The surface that this minibinder covered on its target, a GIY-YIG domain-containing protein from the Parcubacteria group, comprised a helix rich in lysine and arginine together with neighbouring strands and loops. All structures and binding outcomes were predicted from models of the complex, and none was measured.

Target sequence: MQFKLPKDNEKYKWTNHVKDKMVYYGISESLIKRVVRHPHRTEEGVATGTTAVMQKATSKTPQEIWVMYQENKNLKRKIQNEIPLTNKKTIISAWRYPGISPVGKAIPIPDEILAELENIWE

Starting binder sequence: SREAARIILSLAEELLIEARKGGRSAALRGLNKLDKAMDKYEGMISEATKRRLSALYSQIERIAAQ

The predicted pose of the binder on its target:
Amino acid sequence: MQFKLPKDNEKYKWTNHVKDKMVYYGISESLIKRVVRHPHRTEEGVATGTTAVMQKATSKTPQEIWVMYQENKNLKRKIQNEIPLTNKKTIISAWRYPGISPVGKAIPIPDEILAELENIWE
Amino acid sequence: SREAARIILSLAEELLIEARKGGRSAALRGLNKLDKAMDKYEGMISEATKRRLSALYSQIERIAAQ
């Protein structure tokens, strides 16, 4: 399967980290966008200001597709309007979890991704 | 726009009918078609339309998970 990496646009920015994870886990741009657009579950991400979303995979075996992103919201000082703007999302990471994670517990982020993200956020 | 909403909702409804007839493989193809349509139309449709689409997506997803 040929794997095409996503290009940034007005709605989505893609980190180098998520591009590597897309290749490693075999997660397409379309799948990431589906999870973000129609999450089955939404949680706080592991870093302040990030959001983690998931869908159950359509495979017959239990699996979850997780995506972590940050929304680029308007700054209060720049915008005094009443109408929220469409937020641009930076897609930070994505992974597959082989199982069903419990609601109310920490999200099932692999230790390797956690360590990699700590290096990115400096 | 109302025209964009009509187009994408009509597509989603047709794909749900196809998924009900063709099972898992038809549902998977339908999800892929809807993903591409969202790339074109998501900035042109209201939040109410997006909620209707999410409901249709959920029905197709259940068939795809069989």
């Amino acid at each position: 399967m040929q794997f095409k990496l996503p290009k940034d646009n007005e709605k989505y920015k893609w980190t180098n980290h998520v591009k590597d994870k897309m290749v490693y886990y075999g997660i397409s741009e379309s799948l990431i966008k589906r999870v973000v657009r129609h999450p089955h579950r939404t949680e706080e991400g592991v870093a302040t200001g990030t959001t983690a979303v998931m869908q159950k995979a359509t495979s017959k075996t239990p699996q979850e597709i997780w995506v972590m992103y940050q929304e680029n919201k308007n700054l209060k000082r720049k915008i005094q309007n009443e109408i929220p703007l469409t937020n641009k999302k930076t897609i930070i990471s994505a992974w597959r979890y082989p199982g069903i994670s419990p609601v109310g517990k920490a999200i099932p982020i692999p230790d390797e991704i956690l360590a990699e993200l700590e290096n990115i956020w400096e | 726009s109302r025209e964009a909403a009509r187009i994408i909702l009509s597509l989603a409804e047709e794909l749900l009918i196809e998924a009900r007839k063709g099972g898992r493989s038809a549902a998977l193809r339908g999800l892929n078609k809807l993903d591409k349509a969202m790339d074109k139309y998501e900035g042109m449709i209201s939040e109410a339309t997006k909620r209707r689409l999410s409901a249709l997506y959920s029905q197709i997803e259940r068939i795809a998970a069989q």

The 66-residue binder met this surface with its second and third helices and the loop between them. Each design was made from, and compared with, the best sequence so far, called the template.

The first design carried D35Q. Asp35, in the binder's second helix, had lain against target Arg34, forming a salt bridge with it and a backbone hydrogen bond with target Arg37. The predicted interaction lost much of its strength against the template. No reliable bound arrangement emerged. Glutamine is longer and uncharged, so a short acid probably suited the arginine better.

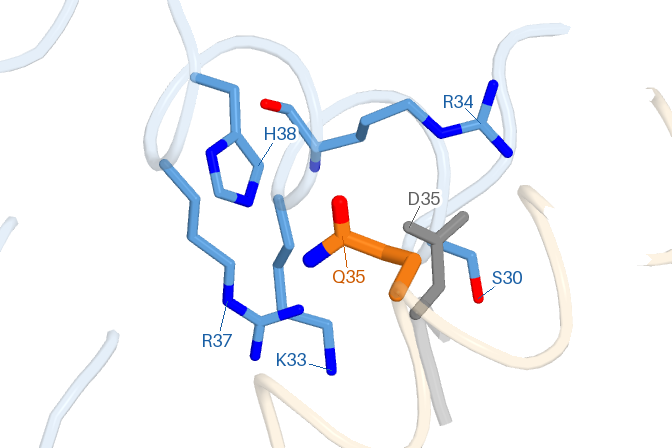
D35Q laid onto the template's pose, with the old side chain in gray, the new one in orange, and target residues including Arg34 and Arg37 in blue. In every panel, a dashed line is a polar contact in that particular model; only those that persist from model to model count as bonds in the text.

E61F, in the third helix, replaced a glutamate that had hydrogen-bonded to target His40 and Gln55. Its consequence was improved binding in the model, and the design became the template. Phe61 rested against target His40, Gln55 and Thr58. Binder Leu28 also reached Thr58 as Ala64 left it, and binder Tyr57 engaged target Arg34. A broad aromatic face apparently offered this patch more than the hydrogen bonds had.

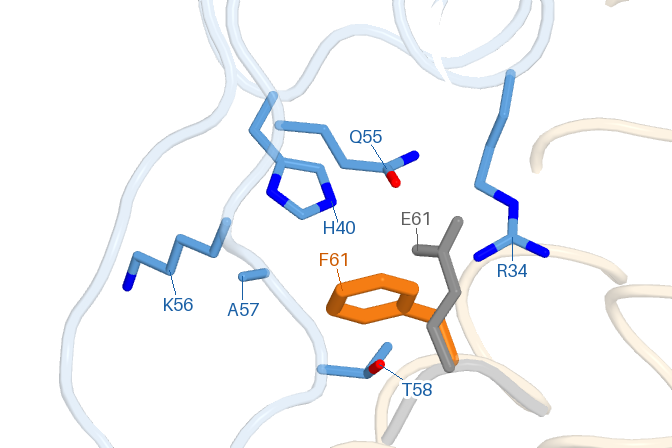
E61F among target residues including His40, Gln55 and Thr58.

N32Q and D35Q were combined in the second helix, where Asn32 had hydrogen-bonded to target Arg34 and Asp35 had paired with its charge. Engineered into the template, the substitutions greatly loosened predicted binding. The binder could not be placed with confidence. D35Q alone had behaved similarly and may have been sufficient here, leaving the effect of N32Q unknown.

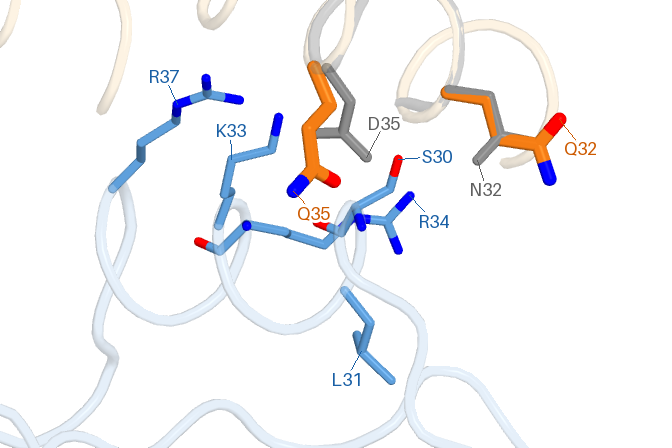
N32Q and D35Q laid onto the template's pose near target Lys33, Arg34 and Arg37.

M38D exchanged a second-helix methionine that had leaned on target Arg37. In the model, the variant looked like a better binder than the template, and it was carried forward. Asp38 formed a salt bridge with Arg37 and a hydrogen bond with target His38, while binder Asp39 and Lys50 settled against Arg37. These gains seemed to outweigh the hydrogen bonds lost by binder Asn32, Asp35 and Tyr57.

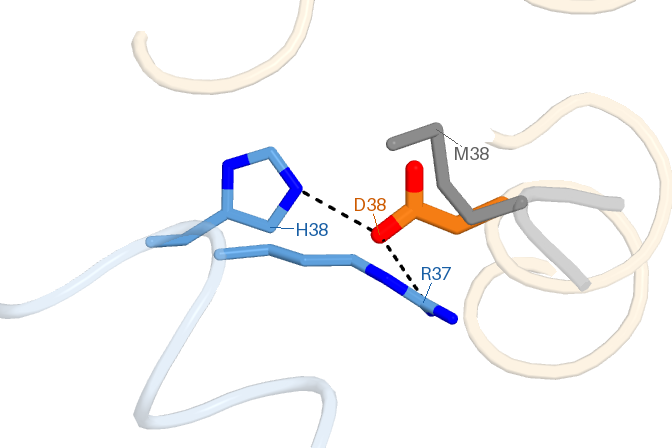
M38D beside target Arg37 and His38.

Y57N changed a third-helix tyrosine that had rested against target Arg34 and His38. For this substitution, predicted binding was far lower. The model gave no dependable complex. Asparagine retained hydrogen-bonding groups, but was probably too small to cover the surface that the ring had occupied.

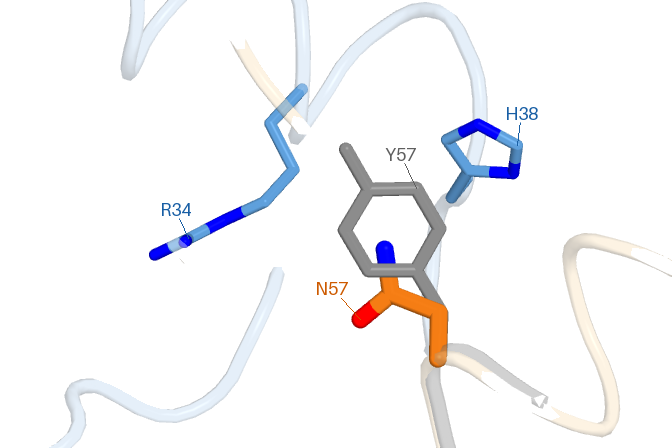
Y57N laid onto the template's pose beside target Arg34 and His38.

E42K was paired with Y57F. Binder Glu42, in the loop, had hydrogen-bonded with target Lys11 and Tyr12 and formed a salt bridge with target Arg37, while binder Tyr57 had touched target Arg34 and His38. The computed interaction lost a great deal of strength against the template, and the binder's position became uncertain. Charge reversal among basic residues was a plausible cause, although it could not be separated from removal of the tyrosine hydroxyl.

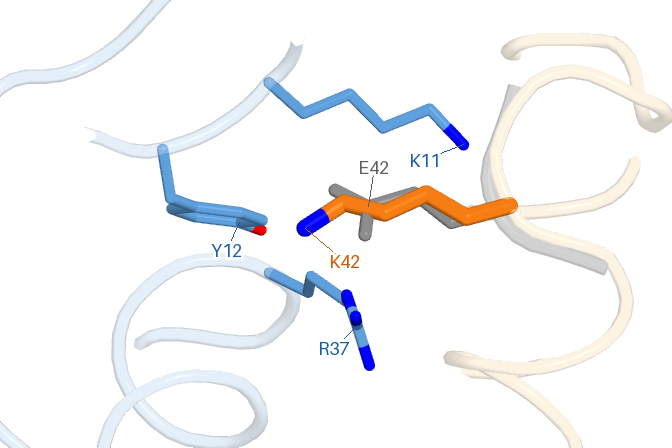
E42K laid onto the template's pose near target Lys11, Tyr12 and Arg37.

D38L put leucine in place of the aspartate that had bridged target Arg37 and His38. The predicted consequence was much worse binding. No convincing complex was found. Leucine could supply neither the salt bridge nor the hydrogen bond, and may have shielded polar target groups from water without compensation.

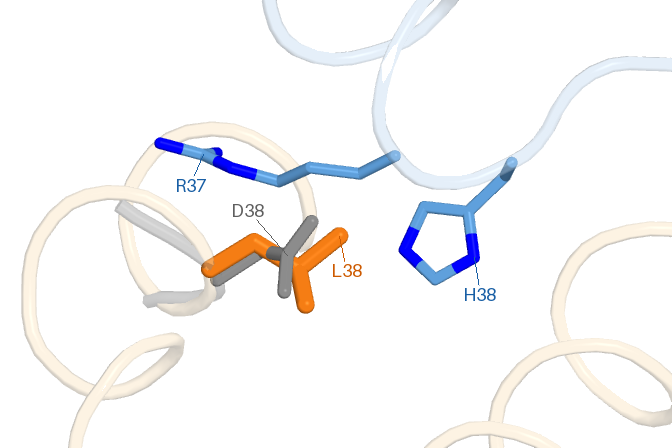
D38L laid onto the template's pose beside target Arg37 and His38.

D38I placed isoleucine at the same contact with target Arg37 and His38. Introduced into the template, it sharply loosened modelled binding. Again the binder had no well-defined placement. Because methionine had been accommodated earlier, lost polarity was perhaps only part of the reason, with branched side chains also fitting less readily than a flexible one.

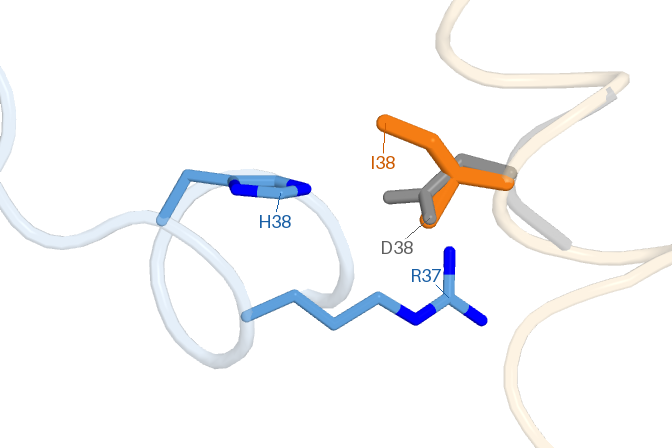
D38I laid onto the template's pose beside target Arg37 and His38.

L31Q and S58R entered together. Leu31, in the binder's second helix, had by then only grazed target Arg34 and Thr58, and Ser58, in the third, had made no lasting contact. The variant looked like a better binder in the prediction and became the template. Gln31 remained marginal, whereas binder Arg58 lay against target His40 and binder Ala64 regained target Thr58. The added packing offered a likely explanation, but neither substitution was tested alone.

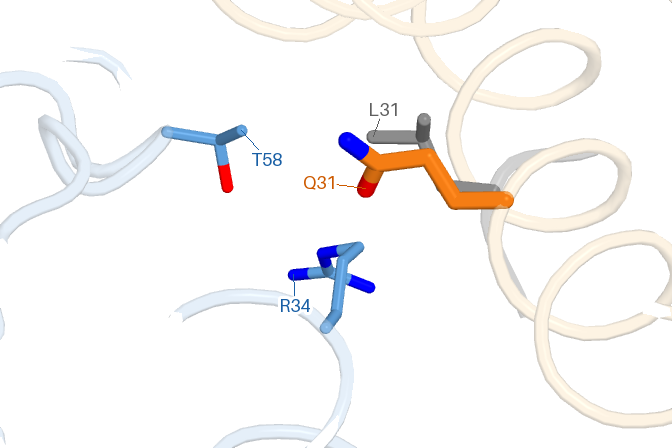
L31Q near target Arg34 and Thr58.

D39E was combined with K50A. Asp39, in the second helix, had formed salt bridges with target Lys33 and Arg37, and Lys50, in the third, had lain against Arg37. For this pair, predicted binding was lower. Glu39 kept the bridge to Lys33 but lost Arg37 and approached target Glu29, while Ala50 merely brushed target His38. Both like-charge repulsion and a poorer hold on Arg37 may have contributed.

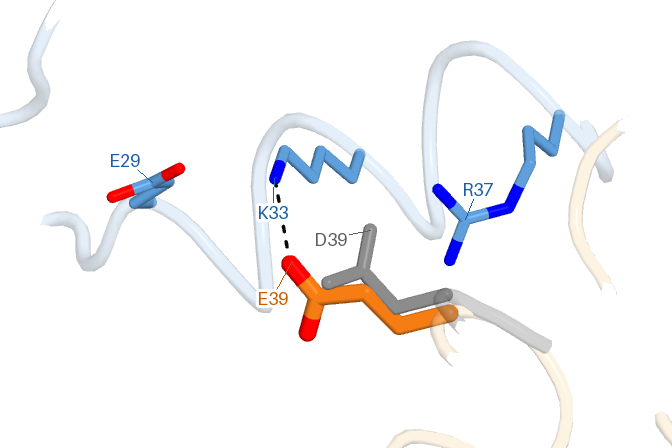
D39E among target Glu29, Lys33 and Arg37.

R24L replaced a second-helix arginine that had hydrogen-bonded to the backbone of target Thr58. The modelled interaction lost much of its strength against the template. Leu24 found no stable partner on the target. Shorter and without a side-chain donor, it presumably could not secure this loop as arginine had.

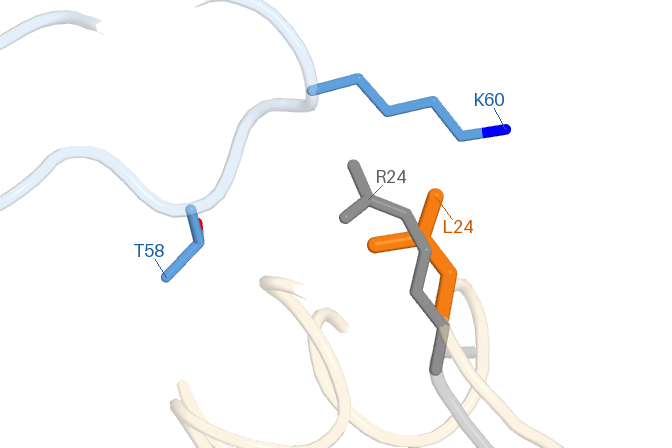
R24L near target Thr58 and Lys60.

S54L altered a third-helix serine that had hydrogen-bonded to target His38. In consequence, computed binding worsened greatly. No bound orientation could be assigned reliably. Leucine removed the hydroxyl and added bulk beside the histidine, and either change could have been responsible.

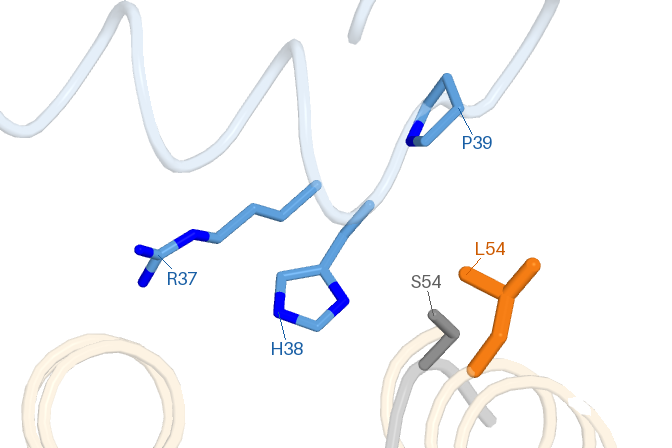
S54L laid onto the template's pose near target Arg37, His38 and Pro39.

D38N substituted an amide for the acid that had engaged target Arg37 and His38. Engineered into the template, it roughly preserved predicted binding, and the template stayed unchanged. Asn38 kept the hydrogen bond to His38 and lay against Arg37 without a salt bridge. Binder Asn32 regained its bond to target Arg34, while binder Asp39 and Glu42 lost some contacts. Compact shape and hydrogen bonding thus appeared more important here than charge.

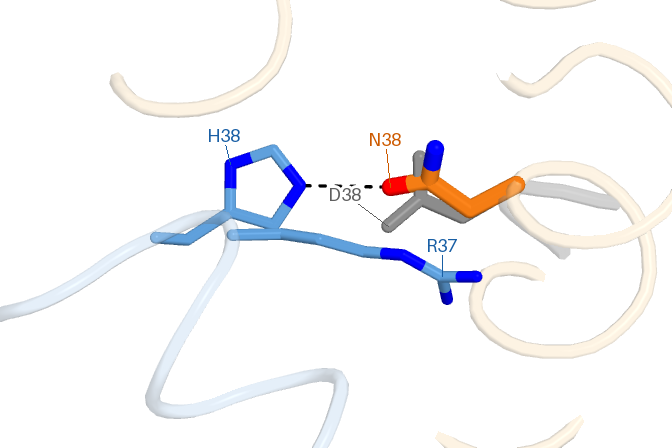
D38N beside target Arg37 and His38.

D39E was then made alone, lengthening the acid that had paired with target Lys33 and Arg37. In the model, the variant looked like a worse binder than the template. Glu39 again held Lys33, lost Arg37 and came close to target Glu29. The extra methylene was therefore unfavorable even without K50A, probably because it misplaced the charge.

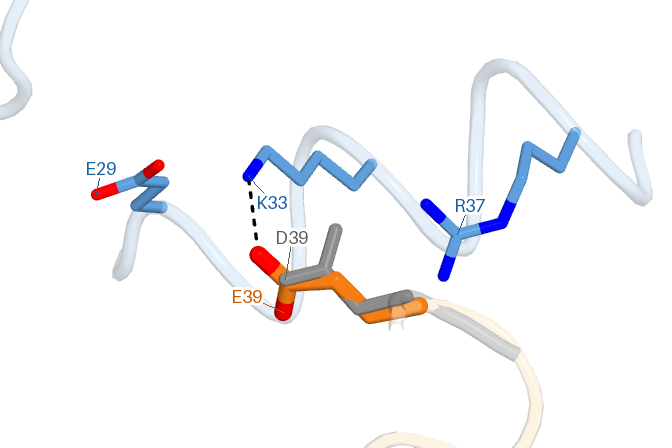
D39E beside target Glu29, Lys33 and Arg37.

Q31L accompanied D38L. Binder Gln31 had only skimmed target Arg34 and Thr58, whereas Asp38 had bonded with target Arg37 and His38. For this combination, predicted binding was far lower. The model settled on no trustworthy arrangement. The result resembled that of D38L alone, suggesting that restoring the binder's Leu31 could not compensate.

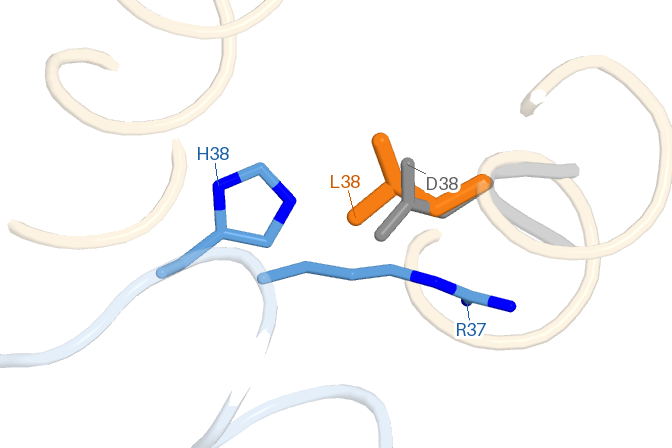
D38L laid onto the template's pose near target Arg37 and His38.

D38K reversed the charge of the aspartate facing target Arg37 and His38. The predicted interaction fell far short of the template's strength. Its geometry remained unresolved, but a long cationic side chain would probably have repelled Arg37 and been poorly placed to bond with His38.

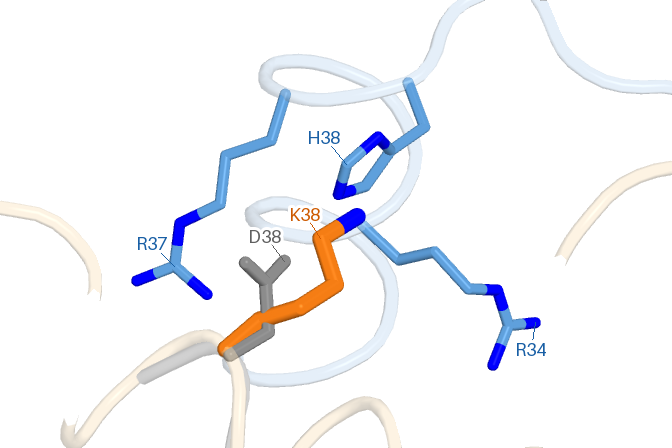
D38K laid onto the template's pose among target Arg34, Arg37 and His38.

E42W and G43N changed adjacent residues of the binder's loop. Glu42 had engaged target Lys11, Tyr12 and Arg37, while Gly43 had scarcely reached target Lys11 and Thr86. Predicted binding held at about the same level, and the template was retained. Trp42 lay against target Arg37 and His38, and Asn43 against Lys11, although binder Asp38 lost its salt bridge and binder Asp39 and Lys50 their packing with Arg37. New surface contact may have offset the lost interactions, but the share of each substitution was unknown.

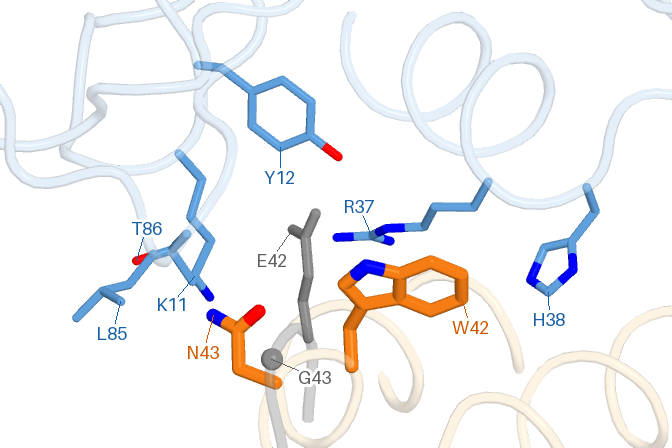
E42W and G43N among target residues including Lys11, Tyr12, Arg37 and His38.

The best design overall carried L31Q, M38D, S58R and E61F. It was predicted to bind far better than the starting sequence, with a confidently modelled interface.

Final binder sequence: SREAARIILSLAEELLIEARKGGRSAALRGQNKLDKADDKYEGMISEATKRRLSALYRQIFRIAAQ

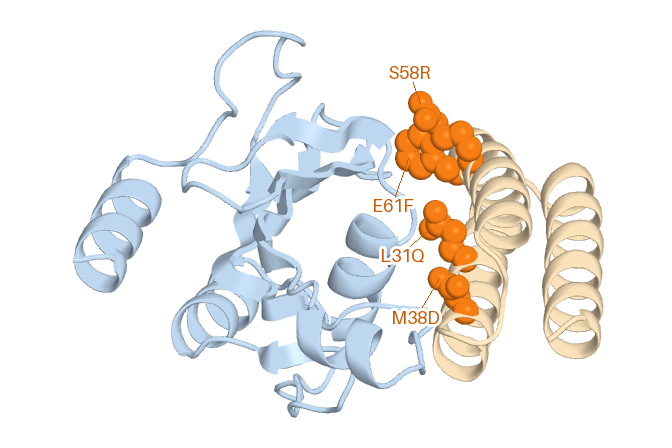
The whole final complex, with the target in pale blue, the binder in pale orange and the side chains that differ from the start as orange spheres.

Taken together, the predictions favored short polar side chains opposite the target's basic helix: aspartate at binder position 35 for target Arg34, aspartate at 39 for target Lys33 and Arg37, and aspartate or asparagine at 38 for target Arg37 and His38. Around this centre they favored binder Ser54 and the ring of Tyr57 against target His38, binder Phe61 across target His40, Lys56 and Thr58, and binder Arg24 bonded to the Thr58 backbone. Binder Arg58 was supported only in company with Gln31, and the loop accommodated either Glu42 or the pairing of Trp42 with Asn43.

The predictions disfavored glutamine at binder position 35, branched hydrophobic residues or lysine at 38, a longer acid at 39, leucine at 24 or 54, asparagine at 57, and Lys42 combined with Phe57. Hydrophobic bulk was favored where a ring could rest on the target's His40 and Thr58, whereas its basic helix was best met by polar groups of the proper reach.